The binder covers a helical surface on a hemerythrin-like domain-containing protein from Micromonosporaceae, where exposed valines lie among polar side chains, acids and several arginines. The binder itself is a helical miniprotein of 67 residues.

Target sequence: MAADTTTGRRSYEAARRRRAELLQAIQSFEQAVAAPAGGPAWRERVRRRLRALRDQLAEHMVVTEGPDGLYAELLEHAPRLDRPVAGLVAEHQTLVVRADSLARWLRPDREVERVRQRAGDLLSALSRHRQRGADLVYEAYAMDIGGET

Starting binder: MSEVKIKLSKEELEKLASLADEEKVDEFTEYLRKIVKEQIPEEEFTPQAFYTAIYLFFKLLEEAEAQ

Here is the predicted structure of the unmutated complex.
Amino acid sequence: MAADTTTGRRSYEAARRRRAELLQAIQSFEQAVAAPAGGPAWRERVRRRLRALRDQLAEHMVVTEGPDGLYAELLEHAPRLDRPVAGLVAEHQTLVVRADSLARWLRPDREVERVRQRAGDLLSALSRHRQRGADLVYEAYAMDIGGET
Amino acid sequence: MSEVKIKLSKEELEKLASLADEEKVDEFTEYLRKIVKEQIPEEEFTPQAFYTAIYLFFKLLEEAEAQ
């Protein structure tokens, strides 16, 4: 018997719910970065939204990398995806470094365009990561076509 | 799971801080990974141990800069 499809759907659905929360935090951070930068409130709002994003990234890592998480279920269902899954885990590490270094790097005297540039690098990395994650889930579950034998 | 204990020398802390300030994310990650691998048994080197090391570094740096 192959992997339990009910269990895989539950892990997929849990990760999907956390993906929506992460996306909301990403969009909120992006909006704060893009907003007009007149006055000191802009940098403080960017800092606050980055902290919220970082918190949601941590939750995403739990639901994907945890022992009962999506990646464990993916590999049980589709062991051939070992290398791509390892790639997603490696991306989590660099995303954490990007977010934490940006949070530290933010100071009141930083130029707005430099802040927007580093925020943009983080947002681009998150976008690519989310796309690769979605593609991998699709490959693991949607590519399972029943064949005649 | 016990808390991961990672020690960073002054030289290592300064190099990591420079890499973070320059947004050299890959170099930062590889350098920190090397440090962690030298200090804990291979079987204890998990993604979670590495995330803890990242957290520890930024907390230590924050404390050092506050002094």

All structures and effects here are computed rather than measured, with each effect judged by comparing predicted interfaces. Each variant is made from the best design so far, called the parent, and compared with it.

## Asparagine at 58

What does F58N do in the binder's third helix? Predicted binding is weaker. Phe58 lies against the target's Asp100, Ser101 and Arg104, whereas asparagine hydrogen-bonds to Asp100 and Arg104. The binder shifts, and its Asp21 and Glu23 each lose a salt bridge. The new bonds apparently cannot replace the ring's packing.

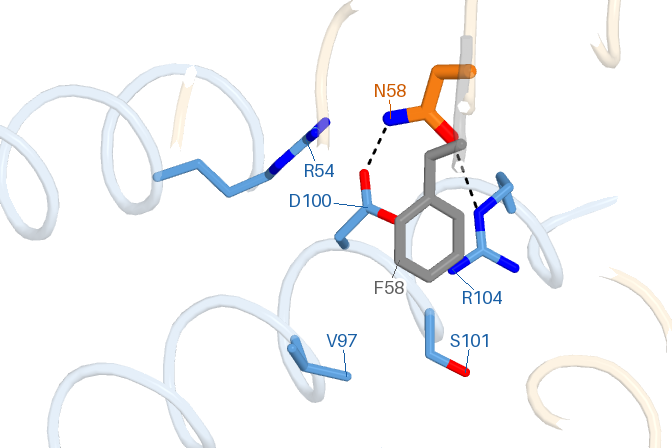
F58N near target Asp100, Ser101 and Arg104, with the old side chain gray, the new one orange and target residues blue. These views use one predicted model apiece and draw its polar contacts as dashes; only those that persist from model to model count as bonds in the text.

## A shorter acid in the loop

Does E23D, the removal of one methylene, matter? The variant is predicted to bind better and becomes the parent. Asp23 keeps the loop's salt bridges to target Arg98 and Arg118 but no longer presses against target Asp121, although that like charge stays close. Less crowding between acids may explain the gain. Binder Thr29 also settles against target Thr94.

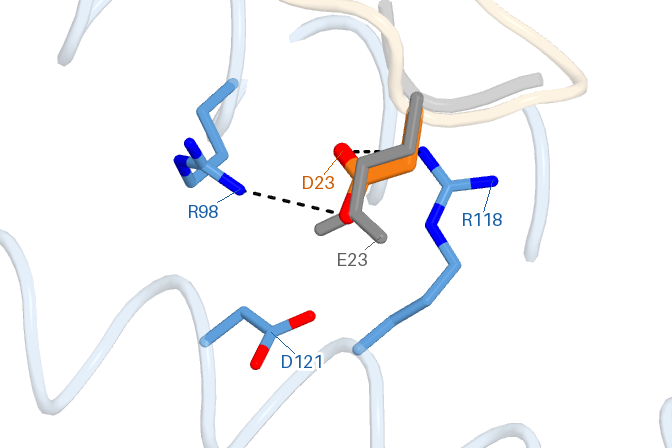
E23D beside target Arg98, Arg118 and Asp121.

## Changes across three helices

How does A20G+F28V+T29N+F58Y fare? The calculation strongly disfavors it and cannot place the binder reliably. In the parent, Ala20's backbone bonds to target Ser101 and Arg118, while Phe28, Thr29 and Phe58 cover the target helix between Thr94 and Arg104. With all four changed, no single mutation can be blamed.

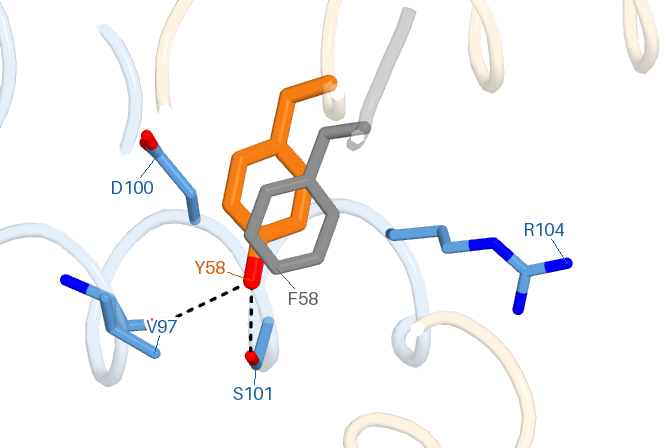
F58Y near target Val97, Asp100, Ser101 and Arg104.

## Asparagine at 58 revisited

What happens to F58N now that the parent carries Asp23? Predicted binding is much weaker. Asn58 only grazes target Asp100 and Arg104, and binder Asp21 and Glu65 both lose their salt bridges to Arg104. The ring may help hold that arginine's partners in place.

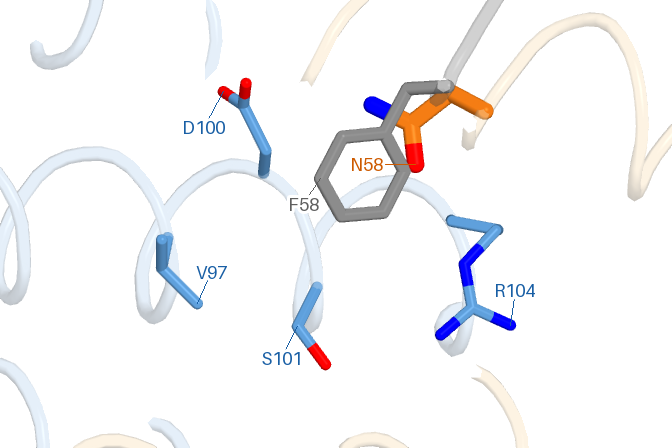
F58N with target Val97, Asp100, Ser101 and Arg104.

## Serine in the loop

What follows from D23S, which keeps the side chain small and polar? This variant is predicted to bind far worse, and no dependable pose emerges. Serine cannot form Asp23's salt bridges to target Arg98 and Arg118, which suggests that the negative charge anchors the loop.

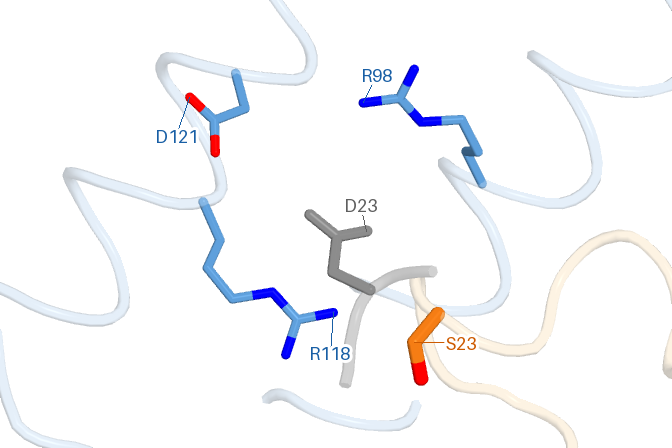
D23S beside target Arg98, Arg118 and Asp121.

## Lysine at 55

How does the third helix take Y55K? The calculation favors it, and Lys55 is carried forward. Tyr55 has no consistent partner on the target, but lysine forms a salt bridge with target Asp100. That pairing seems to outweigh both the nearby positive charge of target Arg54 and the lost hydrogen bonds from binder Arg33 and Tyr51 to target Gln93 and Glu65, respectively.

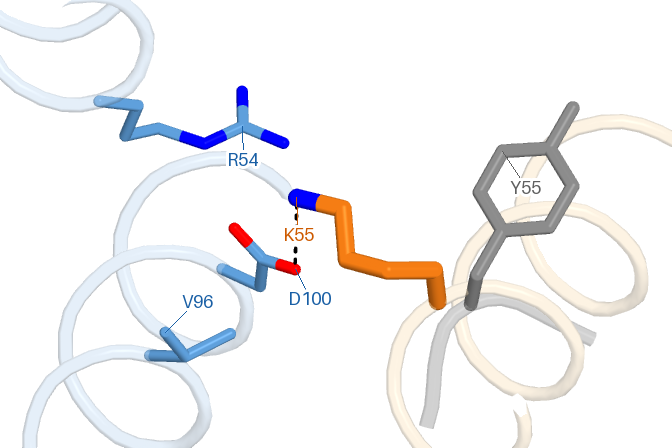
Y55K near target Arg54, Val96 and Asp100.

## Glutamate at 18

What about an extra acid in the first helix, S18E? Predicted binding is essentially unchanged, and the parent stays. Neither serine nor glutamate makes a lasting target contact here, so the charge presumably has little to act on. Binder Phe58 loses contact with target Arg104 at no evident cost.

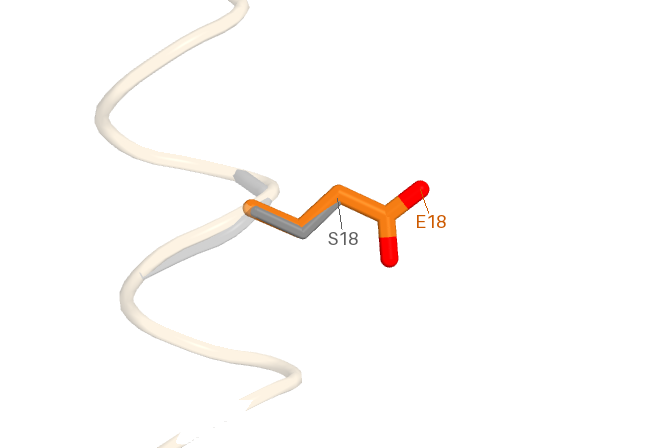
S18E, with no target residue close enough to be drawn.

## Three leucines and a threonine

Where does L13I+T29V+L56Q+L61M lead? Predicted binding is stronger, and all four mutations enter the parent. Thr29 only brushes target Thr94 and Val97, while Val29, with a methyl in place of the hydroxyl, packs against both. Binder Met61 rests on target Arg104 as leucine does, positions 13 and 56 have no steady target contact, and binder Glu62 now meets target Arg107. Val29 is a plausible contributor, but no variant isolates it.

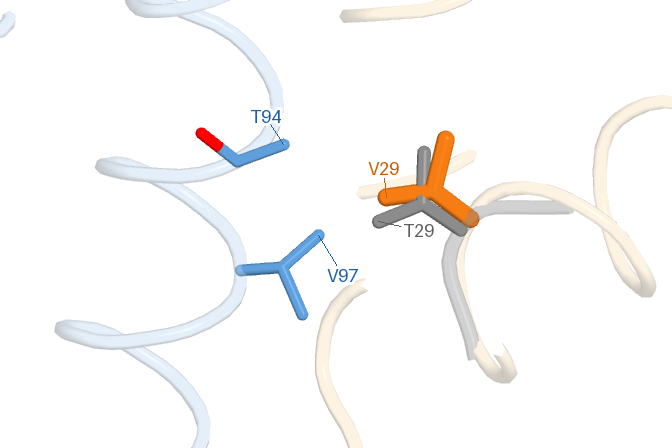
T29V beside target Thr94 and Val97.

## Glutamine at 20

What does the longer side chain of A20Q bring? It is heavily disfavored by the calculation. Gln20 keeps the backbone bonds to target Ser101 and Arg118, adds a hydrogen bond to Ser101 and leans on Arg104. Elsewhere, binder Ile54 trades target Gln93 for Val96, and Glu62 leaves target Arg107. These contacts do not readily explain so large a drop.

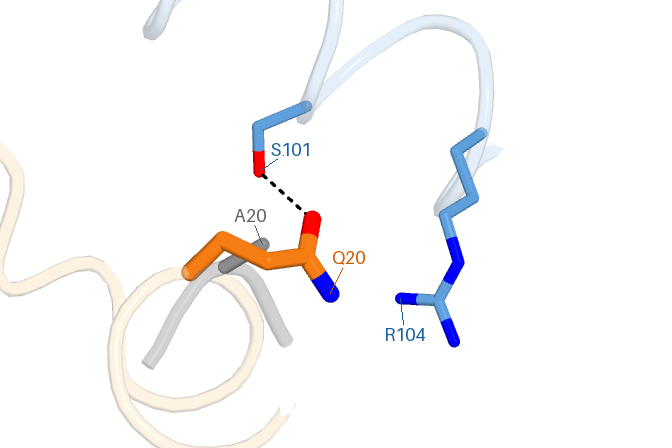
A20Q near target Ser101 and Arg104.

## Both ends of the interface

What is the net effect of D21Y+D23E+P47K+F50M? The variant is predicted to bind much worse. Tyr21 lies against target Trp105 but gives up the salt bridge to Arg104, and Glu23 again crowds target Asp121. At the other end, Lys47 exchanges proline's contact with target Val89 for a salt bridge to target Glu65, while Met50 scarcely reaches target Gln93. D23E reverses an earlier gain, though its share of this loss is unknown.

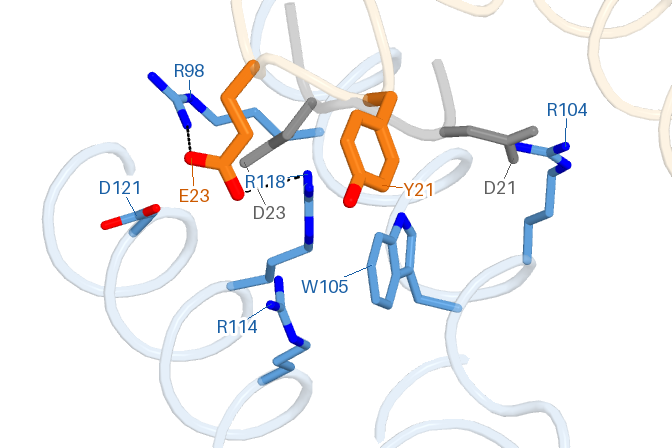
D23E and D21Y among target Arg98, Arg104, Trp105, Arg118 and Asp121.

## Methionines for phenylalanines

How does A17I+F50M+F58M+E62D compare with the parent? Predicted binding is weaker. Ile17, like alanine, hardly touches target Arg104, and Met50 maintains contact with target Gln93. Met58 lies on target Val97 and Asp100, leaving Ser101 and Arg104, while Asp62 gains a salt bridge to target Arg107. Losing the ring at 58 may outweigh that bridge, but the effects cannot be separated.

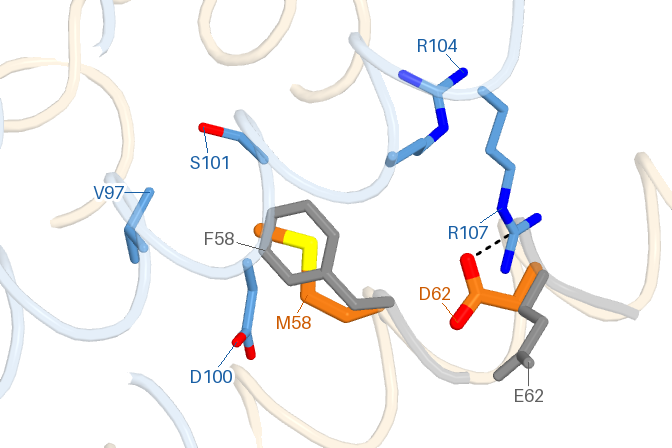
F58M and E62D near target Val97, Asp100, Ser101, Arg104 and Arg107.

## Tyrosine at 58

And F58Y alone, which keeps the ring and adds a hydroxyl? The calculation disfavors it by a wide margin. Tyr58 still covers target Asp100 and Ser101 and bonds to the backbone of Val97, but it leaves Arg104. Binder Ala20 loses its bond to Ser101, and binder Glu62 and Glu65 lose their interactions with target Arg107. Accommodating the hydroxyl seems to disturb the surrounding fit.

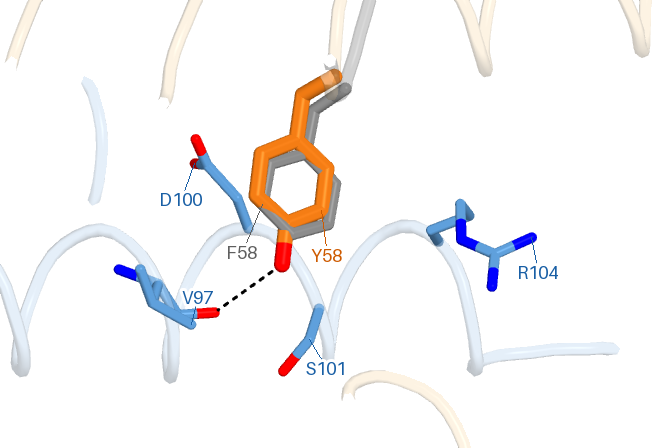
F58Y beside target Val97, Asp100, Ser101 and Arg104.

## A shift in charge

What comes of D21K+V25L+M61R+E62A? Predicted binding is far weaker, with no trustworthy pose. The binder loses acids that face target Arg104 and Arg107 and gains two positive charges at positions that contact Arg104. Repulsion is a reasonable inference, although the larger Leu25 could also contribute.

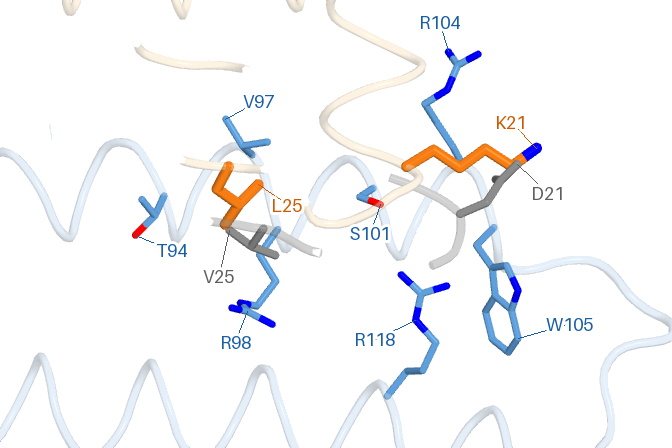
V25L and D21K near target Thr94, Val97, Arg98, Arg104 and Arg118.

## Leucine at 58

How does F58L, hydrophobic but not aromatic, perform? It is predicted to bind much worse. Of the ring's three target partners, leucine retains only Asp100, and binder Ala20 again loses its bond to target Ser101. Taken with asparagine, methionine and tyrosine, this suggests a site suited to a broad, flat, wholly nonpolar side chain.

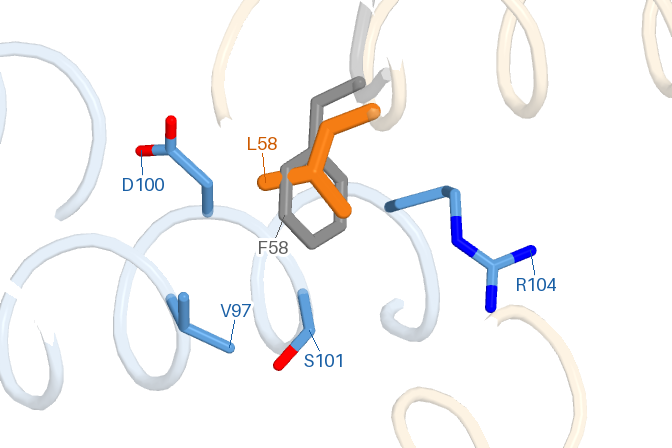
F58L with target Val97, Asp100, Ser101 and Arg104.

## Tyrosine at 28

What does F28Y do in the second helix? It is strongly disfavored by the calculation. Phe28 rests on target Val97, and tyrosine adds packing against Ser101 and Arg104 plus hydrogen bonds to Asp100 and Arg104. However, the binder moves: its Ala20 loses both backbone bonds, and its Asp21 leaves target Arg104 for Arg107 and Arg110. The hydroxyl appears to find partners at the expense of the original alignment.

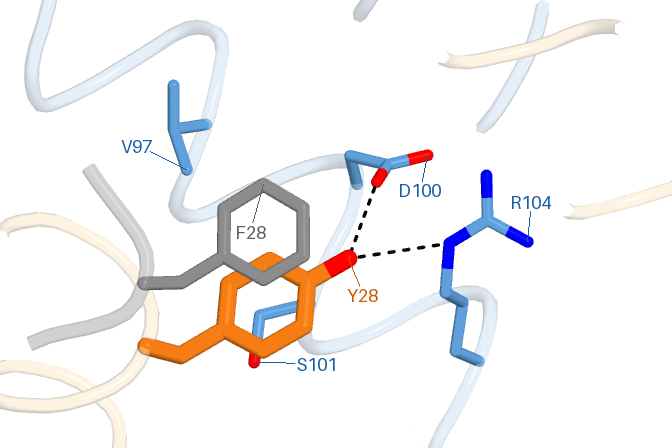
F28Y, with the old binder laid onto the new pose, near target Val97, Asp100, Ser101 and Arg104.

## Glycine, leucine and two serines

What results from D23G+V25L+T46S+Y51S? Predicted binding is much weaker. Gly23 loses the salt bridges to target Arg98 and Arg118, and Leu25 keeps target Val97 and Arg98 but misses Thr94. Ser51 gives up tyrosine's packing against target Met61 and Val96, while position 46 remains without a steady contact. The missing acid is a likely cause, given D23S, though probably not the only one.

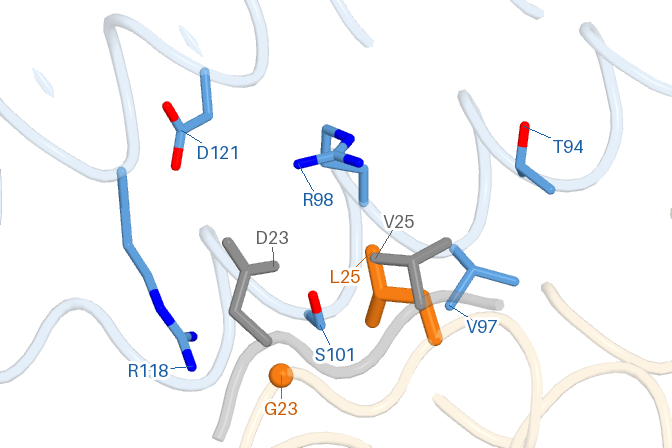
V25L and D23G near target Thr94, Val97, Arg98, Arg118 and Asp121.

## What the target asks of a binder

The best design carries L13I+E23D+T29V+Y55K+L56Q+L61M. It is predicted to bind far better than the starting binder, and its interface is modelled with confidence.

Final binder: MSEVKIKLSKEEIEKLASLADEDKVDEFVEYLRKIVKEQIPEEEFTPQAFYTAIKQFFKLMEEAEAQ

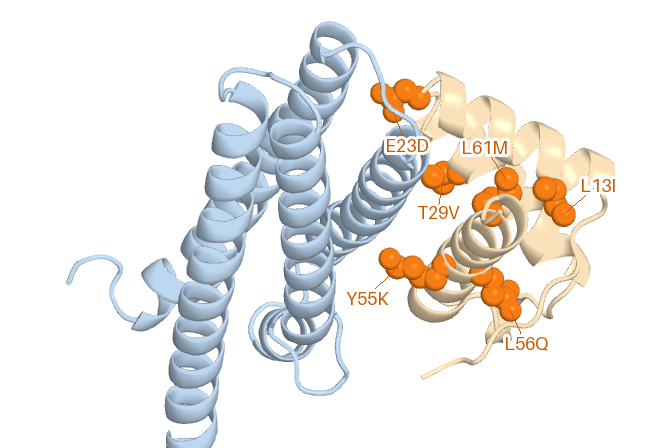
The whole final complex, with the target pale blue, the binder pale orange and side chains that differ from the start as orange spheres.

The predictions favor a nonpolar center, with binder Val25, Phe28, Val29 and Ile54 gathered around target Val97, and Phe58 lying across target Asp100, Ser101 and Arg104. Binder Pro47, Phe50 and Tyr51 extend this patch, although their individual importance is untested.

Around that center, they favor complementary charges: a short acid at binder position 23 for target Arg98 and Arg118, and lysine at 55 for target Asp100. The best design also keeps its own Asp21 and Glu65 paired with target Arg104, and a small Ala20 whose backbone bonds to target Ser101 and Arg118.

The calculation disfavors removing the acid at 23, putting glutamine at 20, and every tested replacement of Phe28 or Phe58, even tyrosine. Positive charges facing target Arg104 also look unfavorable, on less direct evidence. On this surface, an extra hydrogen bond is predicted to be a poor trade when it disturbs the existing fit.